A histidine, clustered with others of its kind on neighboring helices, is the most distinctive residue of this site on a bacterial DinB-like domain-containing protein. Here an 81-residue minibinder is varied against that target, with each round compared to the working design, the best version so far. Every structure and binding verdict below comes from computation rather than experiment.

Target sequence: MATTTGAQLAHGIRQDIQELKKVCAGLDESIASSAPAGRWSPKEILSHLLGPEGSRLLPILTVFLDQDTPRIDIEAENPFFSENRARMSFAQLISEVEREYGRMAEFAAGLSREQLDRKARIPMLKDTPFGEYPTLEVWIGLLGGSEQSHLHFHTGQMREIMGELGVPPR

Starting binder: MTKEELLDKLEKGTFNETVKVLKDYQEEVREAMEPKEAIKLAKEILKEVKKMEKKYKGDIEPFMIQAIMAEDFIAELEAEL

Modelled complex:
């Protein structure tokens, strides 16, 4: 199977960041704080992308290099929408997502083949096609740069939510 | 398990529950029928998962993973033809 370079992974993440920013551009703050019945608001979607309050995203990648096959536990189905994040503006949340994912892209760009081949144990993936022991390459690809990536998926969700709130897609 | 029972569990389960039950169902299907029949069934399931994703009012990440699993299963079966 053909392998992807760190530079290609970084490029994919950066492209997805720009697409998310394009979709989010100019959204009114009151609409960004609104949620369709039973769904997440635009701000909650960005909050979900940032993960648990107080946690940083880059260490999840760097631990692949610092430990042999580290265990990484992922919490799905949670926006992690704290009071602090609710007080942040939509623009501030976009900037934080861009900052965190940009740092991960920069990290990816510098990775060697040997580093990309390192594995972690991610029990949540056990029964998926990706398996319980993905390589760093596979894990980064799930963050951005593909139709199966976290950023791509939630950018689509953002479009759908904005449409439900009456905002034309961009 | 019937297709209808599967789809009900996929719609209502947590992320890990839905991934597990779909994987188990796919193994049953692979063992129980010829690849062409399995492909037809898997395509029906993929279609229904996409419908659930479009109308679901909560976190849709489970349905995206289910779609990936169904597409991967179909591709594996098609390679056996």
């Amino acid at each position: 199977m053909a392998t992807t370079t760190g530079a290609q992974l970084a490029h994919g993440i950066r492209q997805d960041i720009q697409e998310l920013k394009k979709v989010c551009a100019g959204l009114d703050e009151s609409i960004a704080s609104s949620a369709p019945a039973g769904r997440w608001s635009p701000k909650e979607i960005l909050s979900h992308l940032l993960g648990p309050e107080g946690s940083r995203l880059l260490p999840i990648l760097t631990v692949f290099l610092d430990q042999d096959t580290p265990r990484i536990d992922i919490e799905a189905e949670n926006p992690f929408f704290s009071e602090n994040r609710a007080r942040m503006s939509f623009a501030q949340l976009i900037s934080e997502v861009e900052r965190e994912y940009g740092r991960m892209a920069e990290f990816a760009a510098g990775l060697s083949r040997e580093q990309l081949d390192r594995k972690a144990r991610i029990p949540m993936l056990k029964d998926t096609p990706f398996g319980e022991y993905p390589t760093l390459e596979v894990w980064i690809g799930l963050l951005g740069g593909s139709e199966q990536s976290h950023l791509h998926f939630h950018t689509g969700q953002m479009r759908e939510i904005m449409g439900e709130l009456g905002v034309p897609p961009r | 398990m019937t297709k209808e029972e599967l789809l009900d569990k996929l719609e209502k389960g947590t992320f890990n529950e839905t991934v597990k039950v779909l994987k188990d169902y796919q193994e049953e299907v692979r063992e129980a029928m010829e690849p062409k029949e399995a492909i037809k069934l898997a395509k029906e399931i993929l279609k229904e998962v996409k419908k659930m994703e479009k109308k679901y009012k909560g976190d849709i990440e489970p349905f995206m993973i289910q779609a990936i699993m169904a597409e991967d299963f179909i591709a594996e079966l098609e390679a056996e033809l």

What happens when Lys57, in the loop before the binder's fourth helix, is swapped to Asn?

Result: The swap is predicted to be neutral, and Lys57 stays. Lysine rests against target Gly38, while asparagine touches both Gly38 and Arg39 to no evident advantage.

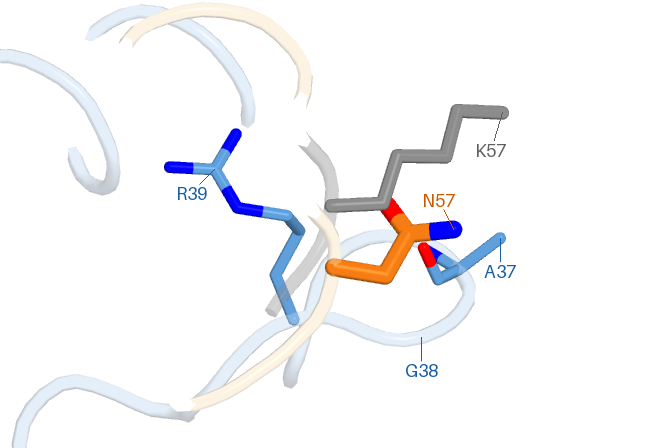
Lys57 to Asn, with the old side chain gray, the new one orange, and target Ala37, Gly38 and Arg39 blue. Dashes in these pictures mark polar contacts in a single prediction; only those that persist from model to model count as bonds in the text.

How does the fourth helix take Ile65 to Asn together with Asp72 to Ser?

Result: The pair is disfavored by the calculation. Ile65 originally grazes target Thr128 and Asp72 lies against target Pro129, but the variant cannot be placed reliably on the target. Either swap could be responsible, and neither is kept.

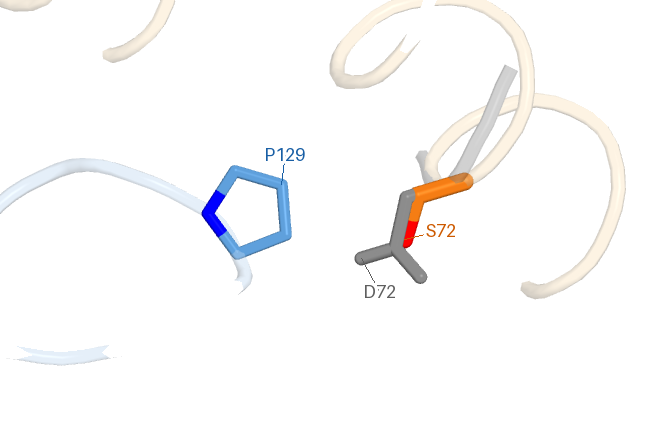
Asp72 to Ser beside target Pro129.

What about Phe15 to Asn in the second helix, with Ile68 to Tyr in the fourth?

Result: Predicted binding is reduced, so both are dropped. Phe15 sits against target Met124, and Ile68 against target Phe130 and Gln148. The variant has no dependable bound structure. Disturbed hydrophobic packing is a plausible cause, though the round cannot separate the swaps.

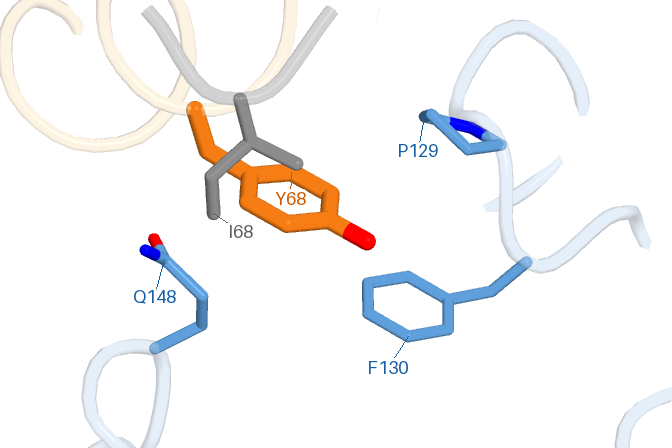
Ile68 to Tyr near target Pro129, Phe130 and Gln148.

What does Glu61 to Met do, early in the fourth helix?

Result: It comes out behind in the prediction. Glu61 hydrogen-bonds to target His48, His150 and His154, and with methionine no convincing complex emerges. Methionine has similar reach but no carboxylate, which suggests that the histidines need a good hydrogen-bond acceptor. Glutamate stays.

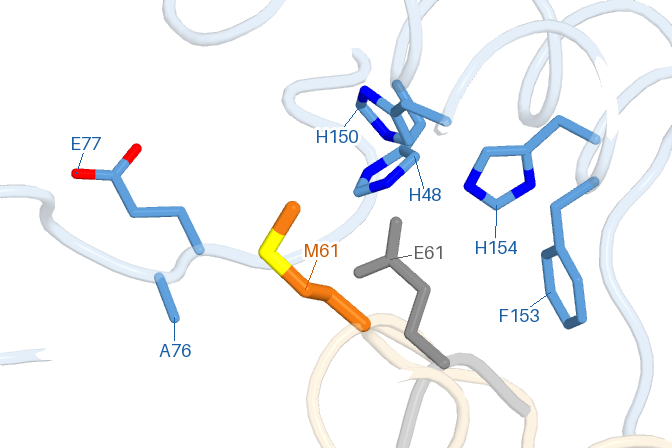
Glu61 to Met among target His48, His150 and His154.

Does Thr14 to Ser, in the loop before the second helix, make a difference?

Result: Predicted binding is essentially unchanged. Threonine only brushes target Glu77 and serine finds no lasting partner, so the lost methyl group seems to matter little. The working design keeps Thr14.

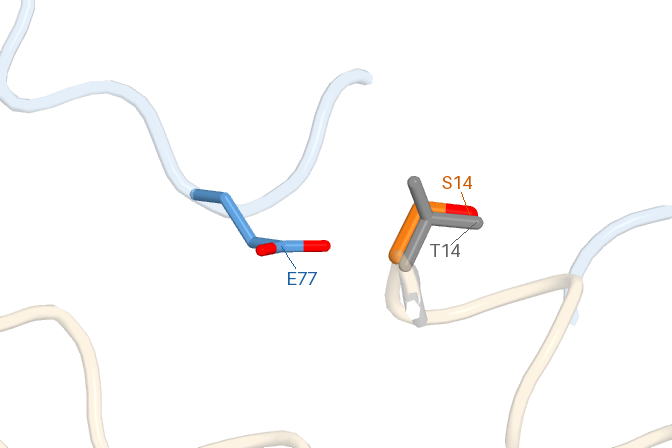
Thr14 to Ser near target Glu77.

How does Met64 to Ser, in the fourth helix, fare?

Result: The swap is predicted to be deleterious and is set aside. Methionine lies against the ring of target Phe153, whereas the serine variant's placement is uncertain. A short, polar side chain probably cannot cover that aromatic surface.

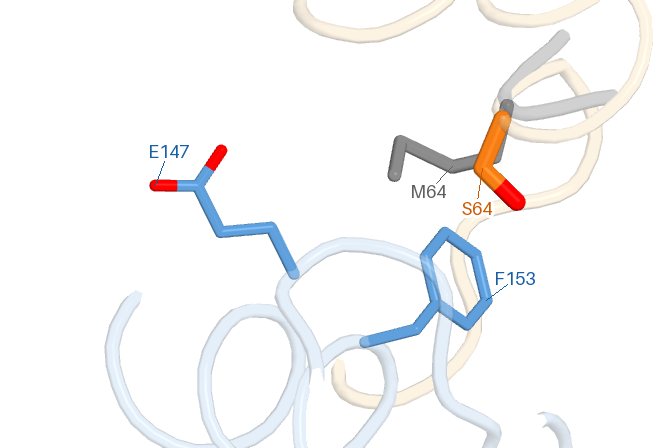
Met64 to Ser, overlaid on the earlier design's pose, with target Glu147 and Phe153.

And Asp72 to Tyr, farther along the same helix?

Result: Predicted binding is improved, and Tyr72 enters the working design. Aspartate meets only target Pro129, while tyrosine also reaches Phe130. An aromatic ring likely suits this nonpolar stretch of target loop better than a small charged group does.

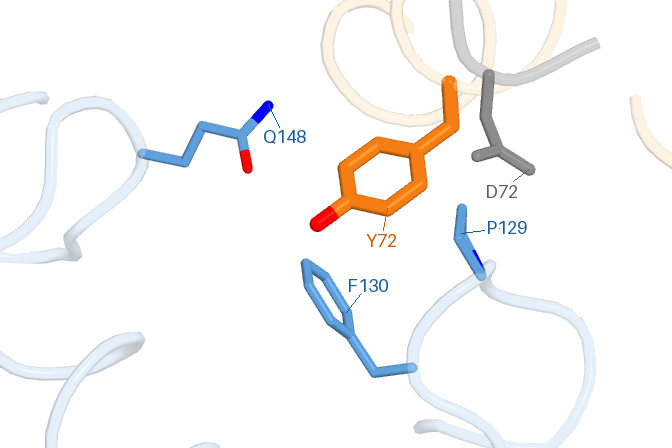
Asp72 to Tyr with target Pro129, Phe130 and Gln148.

What comes of Tyr56 to Ala, in the loop after the third helix?

Result: The calculation favors it, so Ala56 is carried forward. Either residue hydrogen-bonds to target Arg39 through its own backbone, so the local contacts do not explain the gain. Elsewhere, binder Ile65 now settles against target Thr128, perhaps reflecting a small shift in fit.

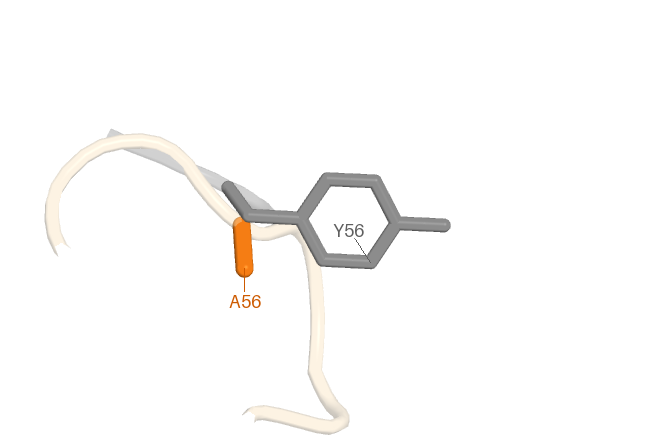
Tyr56 to Ala, with no target residue near enough to draw.

What if the second helix has a charge reversed, Lys23 to Glu?

Result: The variant comes out far behind in the prediction, and Lys23 remains. Lysine forms a salt bridge with target Asp127, whereas glutamate puts a negative charge beside that same acid. Trading attraction for repulsion is the likely cause, and binder Tyr72 also loses touch with target Phe130.

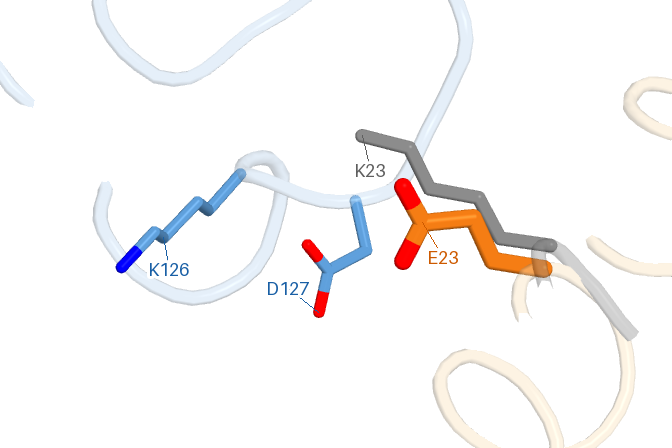
Lys23 to Glu beside target Lys126 and Asp127.

How does Phe15 to Tyr compare?

Result: The prediction puts it about level, and Phe15 is retained. Both residues lean on target Met124 and hydrogen-bond through their backbone to target Glu77. Tyrosine adds a hydrogen bond to the Met124 backbone and packs against Glu77 in place of target Ala76, with no clear net benefit.

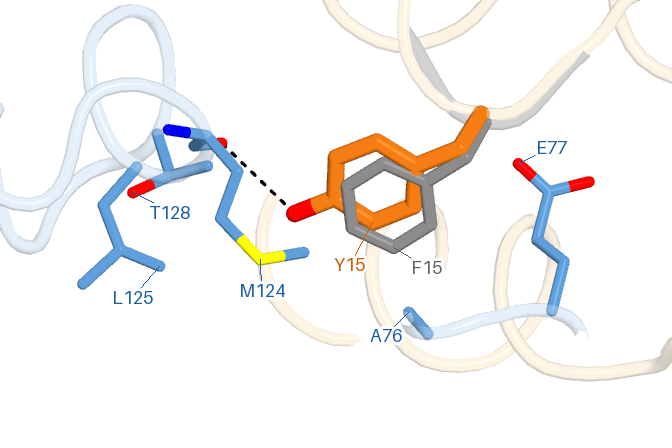
Phe15 to Tyr among target Ala76, Glu77 and Met124.

What does Lys57 to Arg bring to the binder's loop?

Result: It is predicted to be neutral and is not adopted. Lysine's contact with target Gly38 gives way to a backbone-to-backbone hydrogen bond with target Arg39, while binder Gly58 loses its own to Gly38. The changes may simply cancel.

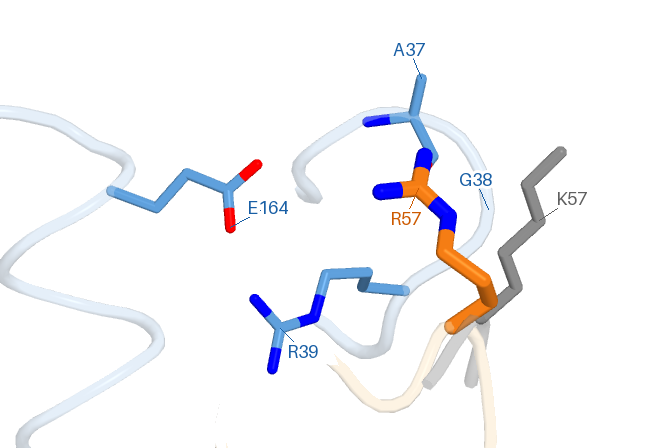
Lys57 to Arg near target Gly38, Arg39 and Glu164.

Where does Pro62 to Glu, near the start of the fourth helix, land?

Result: It lands behind in the prediction, so proline stays. Proline nestles against target Glu77 without bringing a charge. Glutamate places one acid near another, and the two presumably repel.

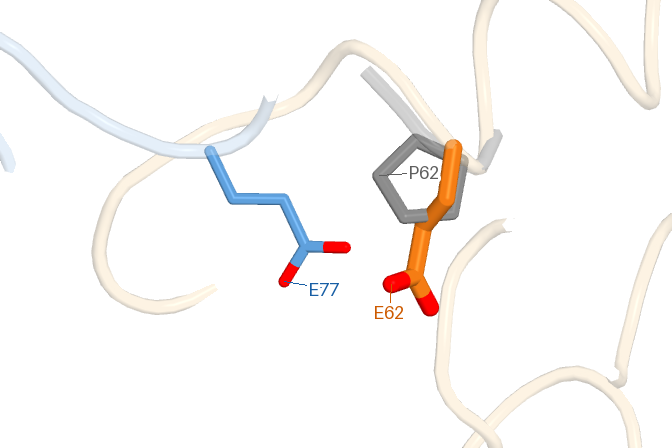
Pro62 to Glu beside target Glu77.

What follows from pairing Lys20 to Arg, in the second helix, with Gly58 to Lys, in the loop?

Result: Predicted binding holds about steady, and neither swap is kept. Either residue at position 20 only skims target Asp127. Lys58 gives up glycine's backbone hydrogen bond with target Gly38, and binder Lys57 also slips off Gly38, suggesting that these contacts are dispensable.

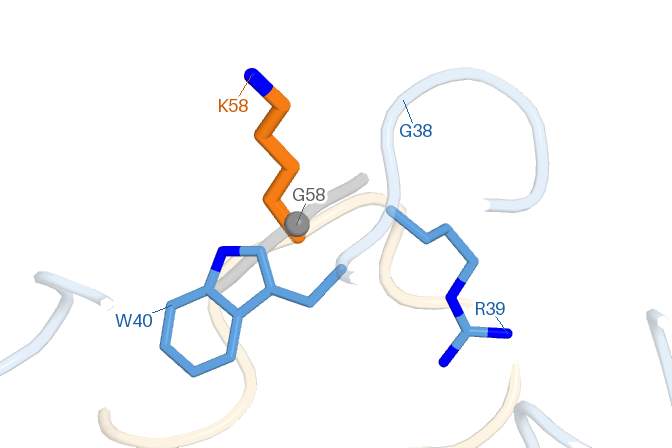
Gly58 to Lys near target Gly38, Arg39 and Trp40.

How does the fourth helix respond to Glu71 to Leu?

Result: The calculation shows no real preference, leaving Glu71 in place. Glutamate hydrogen-bonds to target Gln148, which leucine hardly reaches. The bond may be worth little because water can satisfy both partners instead.

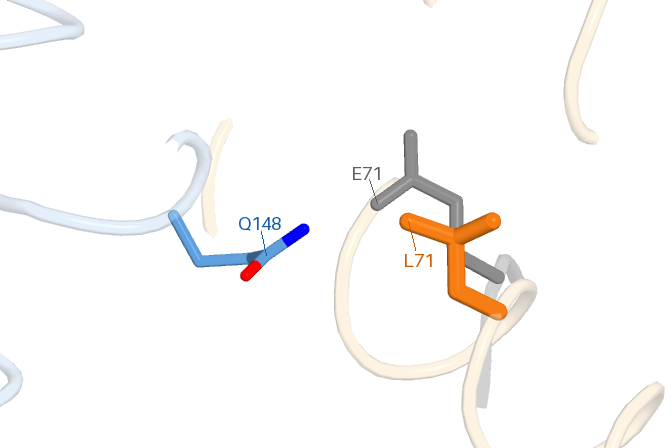
Glu71 to Leu beside target Gln148.

What about Val19 to Ser in the second helix, together with Asp59 to Ser in the loop?

Result: Predicted binding is greatly improved, and both serines join the working design. Asp59 holds a negative charge near target Glu77, while neutral Ser59 fits against both Glu77 and Trp40. Ser19 makes less contact with target Asp127 than valine does, and binder Lys20 now rests on that acid. Binder Lys57 also gains a hydrogen bond to the backbone of target Ala37. Relief of repulsion at Glu77 is a reasonable inference, but neither swap is tested alone, so the credit belongs to the pair.

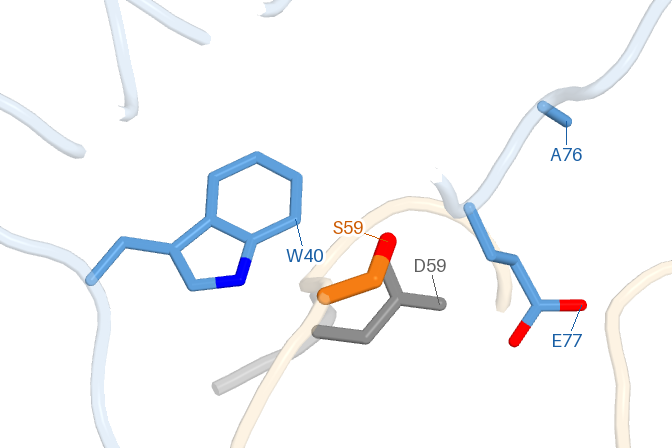
Asp59 to Ser with target Trp40, Ala76 and Glu77.

Does Lys57 to Gln change the picture?

Result: The swap is neutral in the prediction, and lysine stays. Glutamine keeps the contact with target Gly38 but lacks the hydrogen bond to Ala37. As with asparagine and arginine, the position seems tolerant of polar replacements.

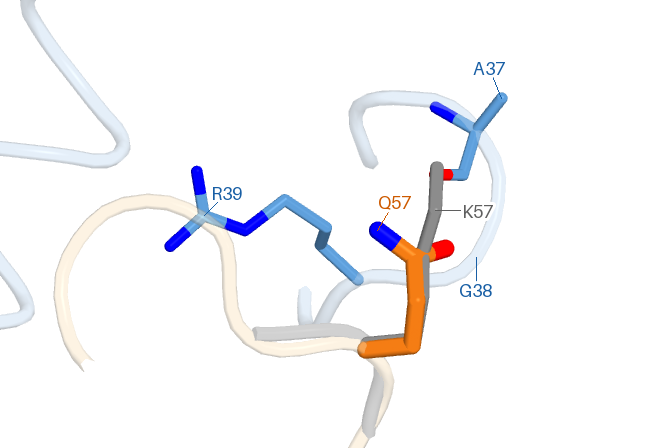
Lys57 to Gln near target Ala37, Gly38 and Arg39.

The best design overall carries Val19 to Ser, Tyr56 to Ala, Asp59 to Ser and Asp72 to Tyr. It comes out far ahead of the start in the prediction, and its interface is modelled with confidence.

Final binder: MTKEELLDKLEKGTFNETSKVLKDYQEEVREAMEPKEAIKLAKEILKEVKKMEKKAKGSIEPFMIQAIMAEYFIAELEAEL

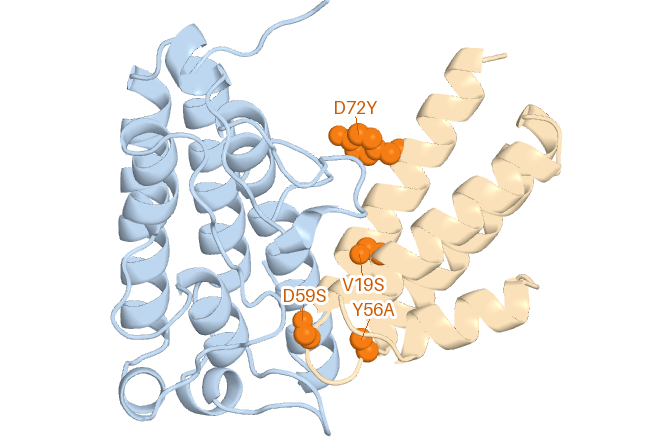
The final complex, with the target pale blue, the binder pale orange, and side chains that differ from the start as orange spheres.

Against this target, the predictions favor a fourth helix that combines a polar anchor with nonpolar packing. Binder Glu61 offers a carboxylate to target His48, His150 and His154, Met64 lays a long hydrophobic side chain on target Phe153, and Tyr72 sets a ring against target Pro129 and Phe130. Hydrophobic Ile68 and, on the second helix, an aromatic residue at 15 probably help too, although they are only removed together.

The predictions also favor respecting the target's acids, with a positive residue at binder position 23 facing Asp127 and an uncharged one at 62 beside Glu77. Small side chains are preferred at binder position 56 and, as a pair, at 19 and 59, while the swaps tried at 14, 20, 57, 58 and 71 change little. The things to avoid are negative charge near target Asp127 or Glu77, a nonpolar replacement for the glutamate at the histidines, and a small polar residue in place of binder Met64.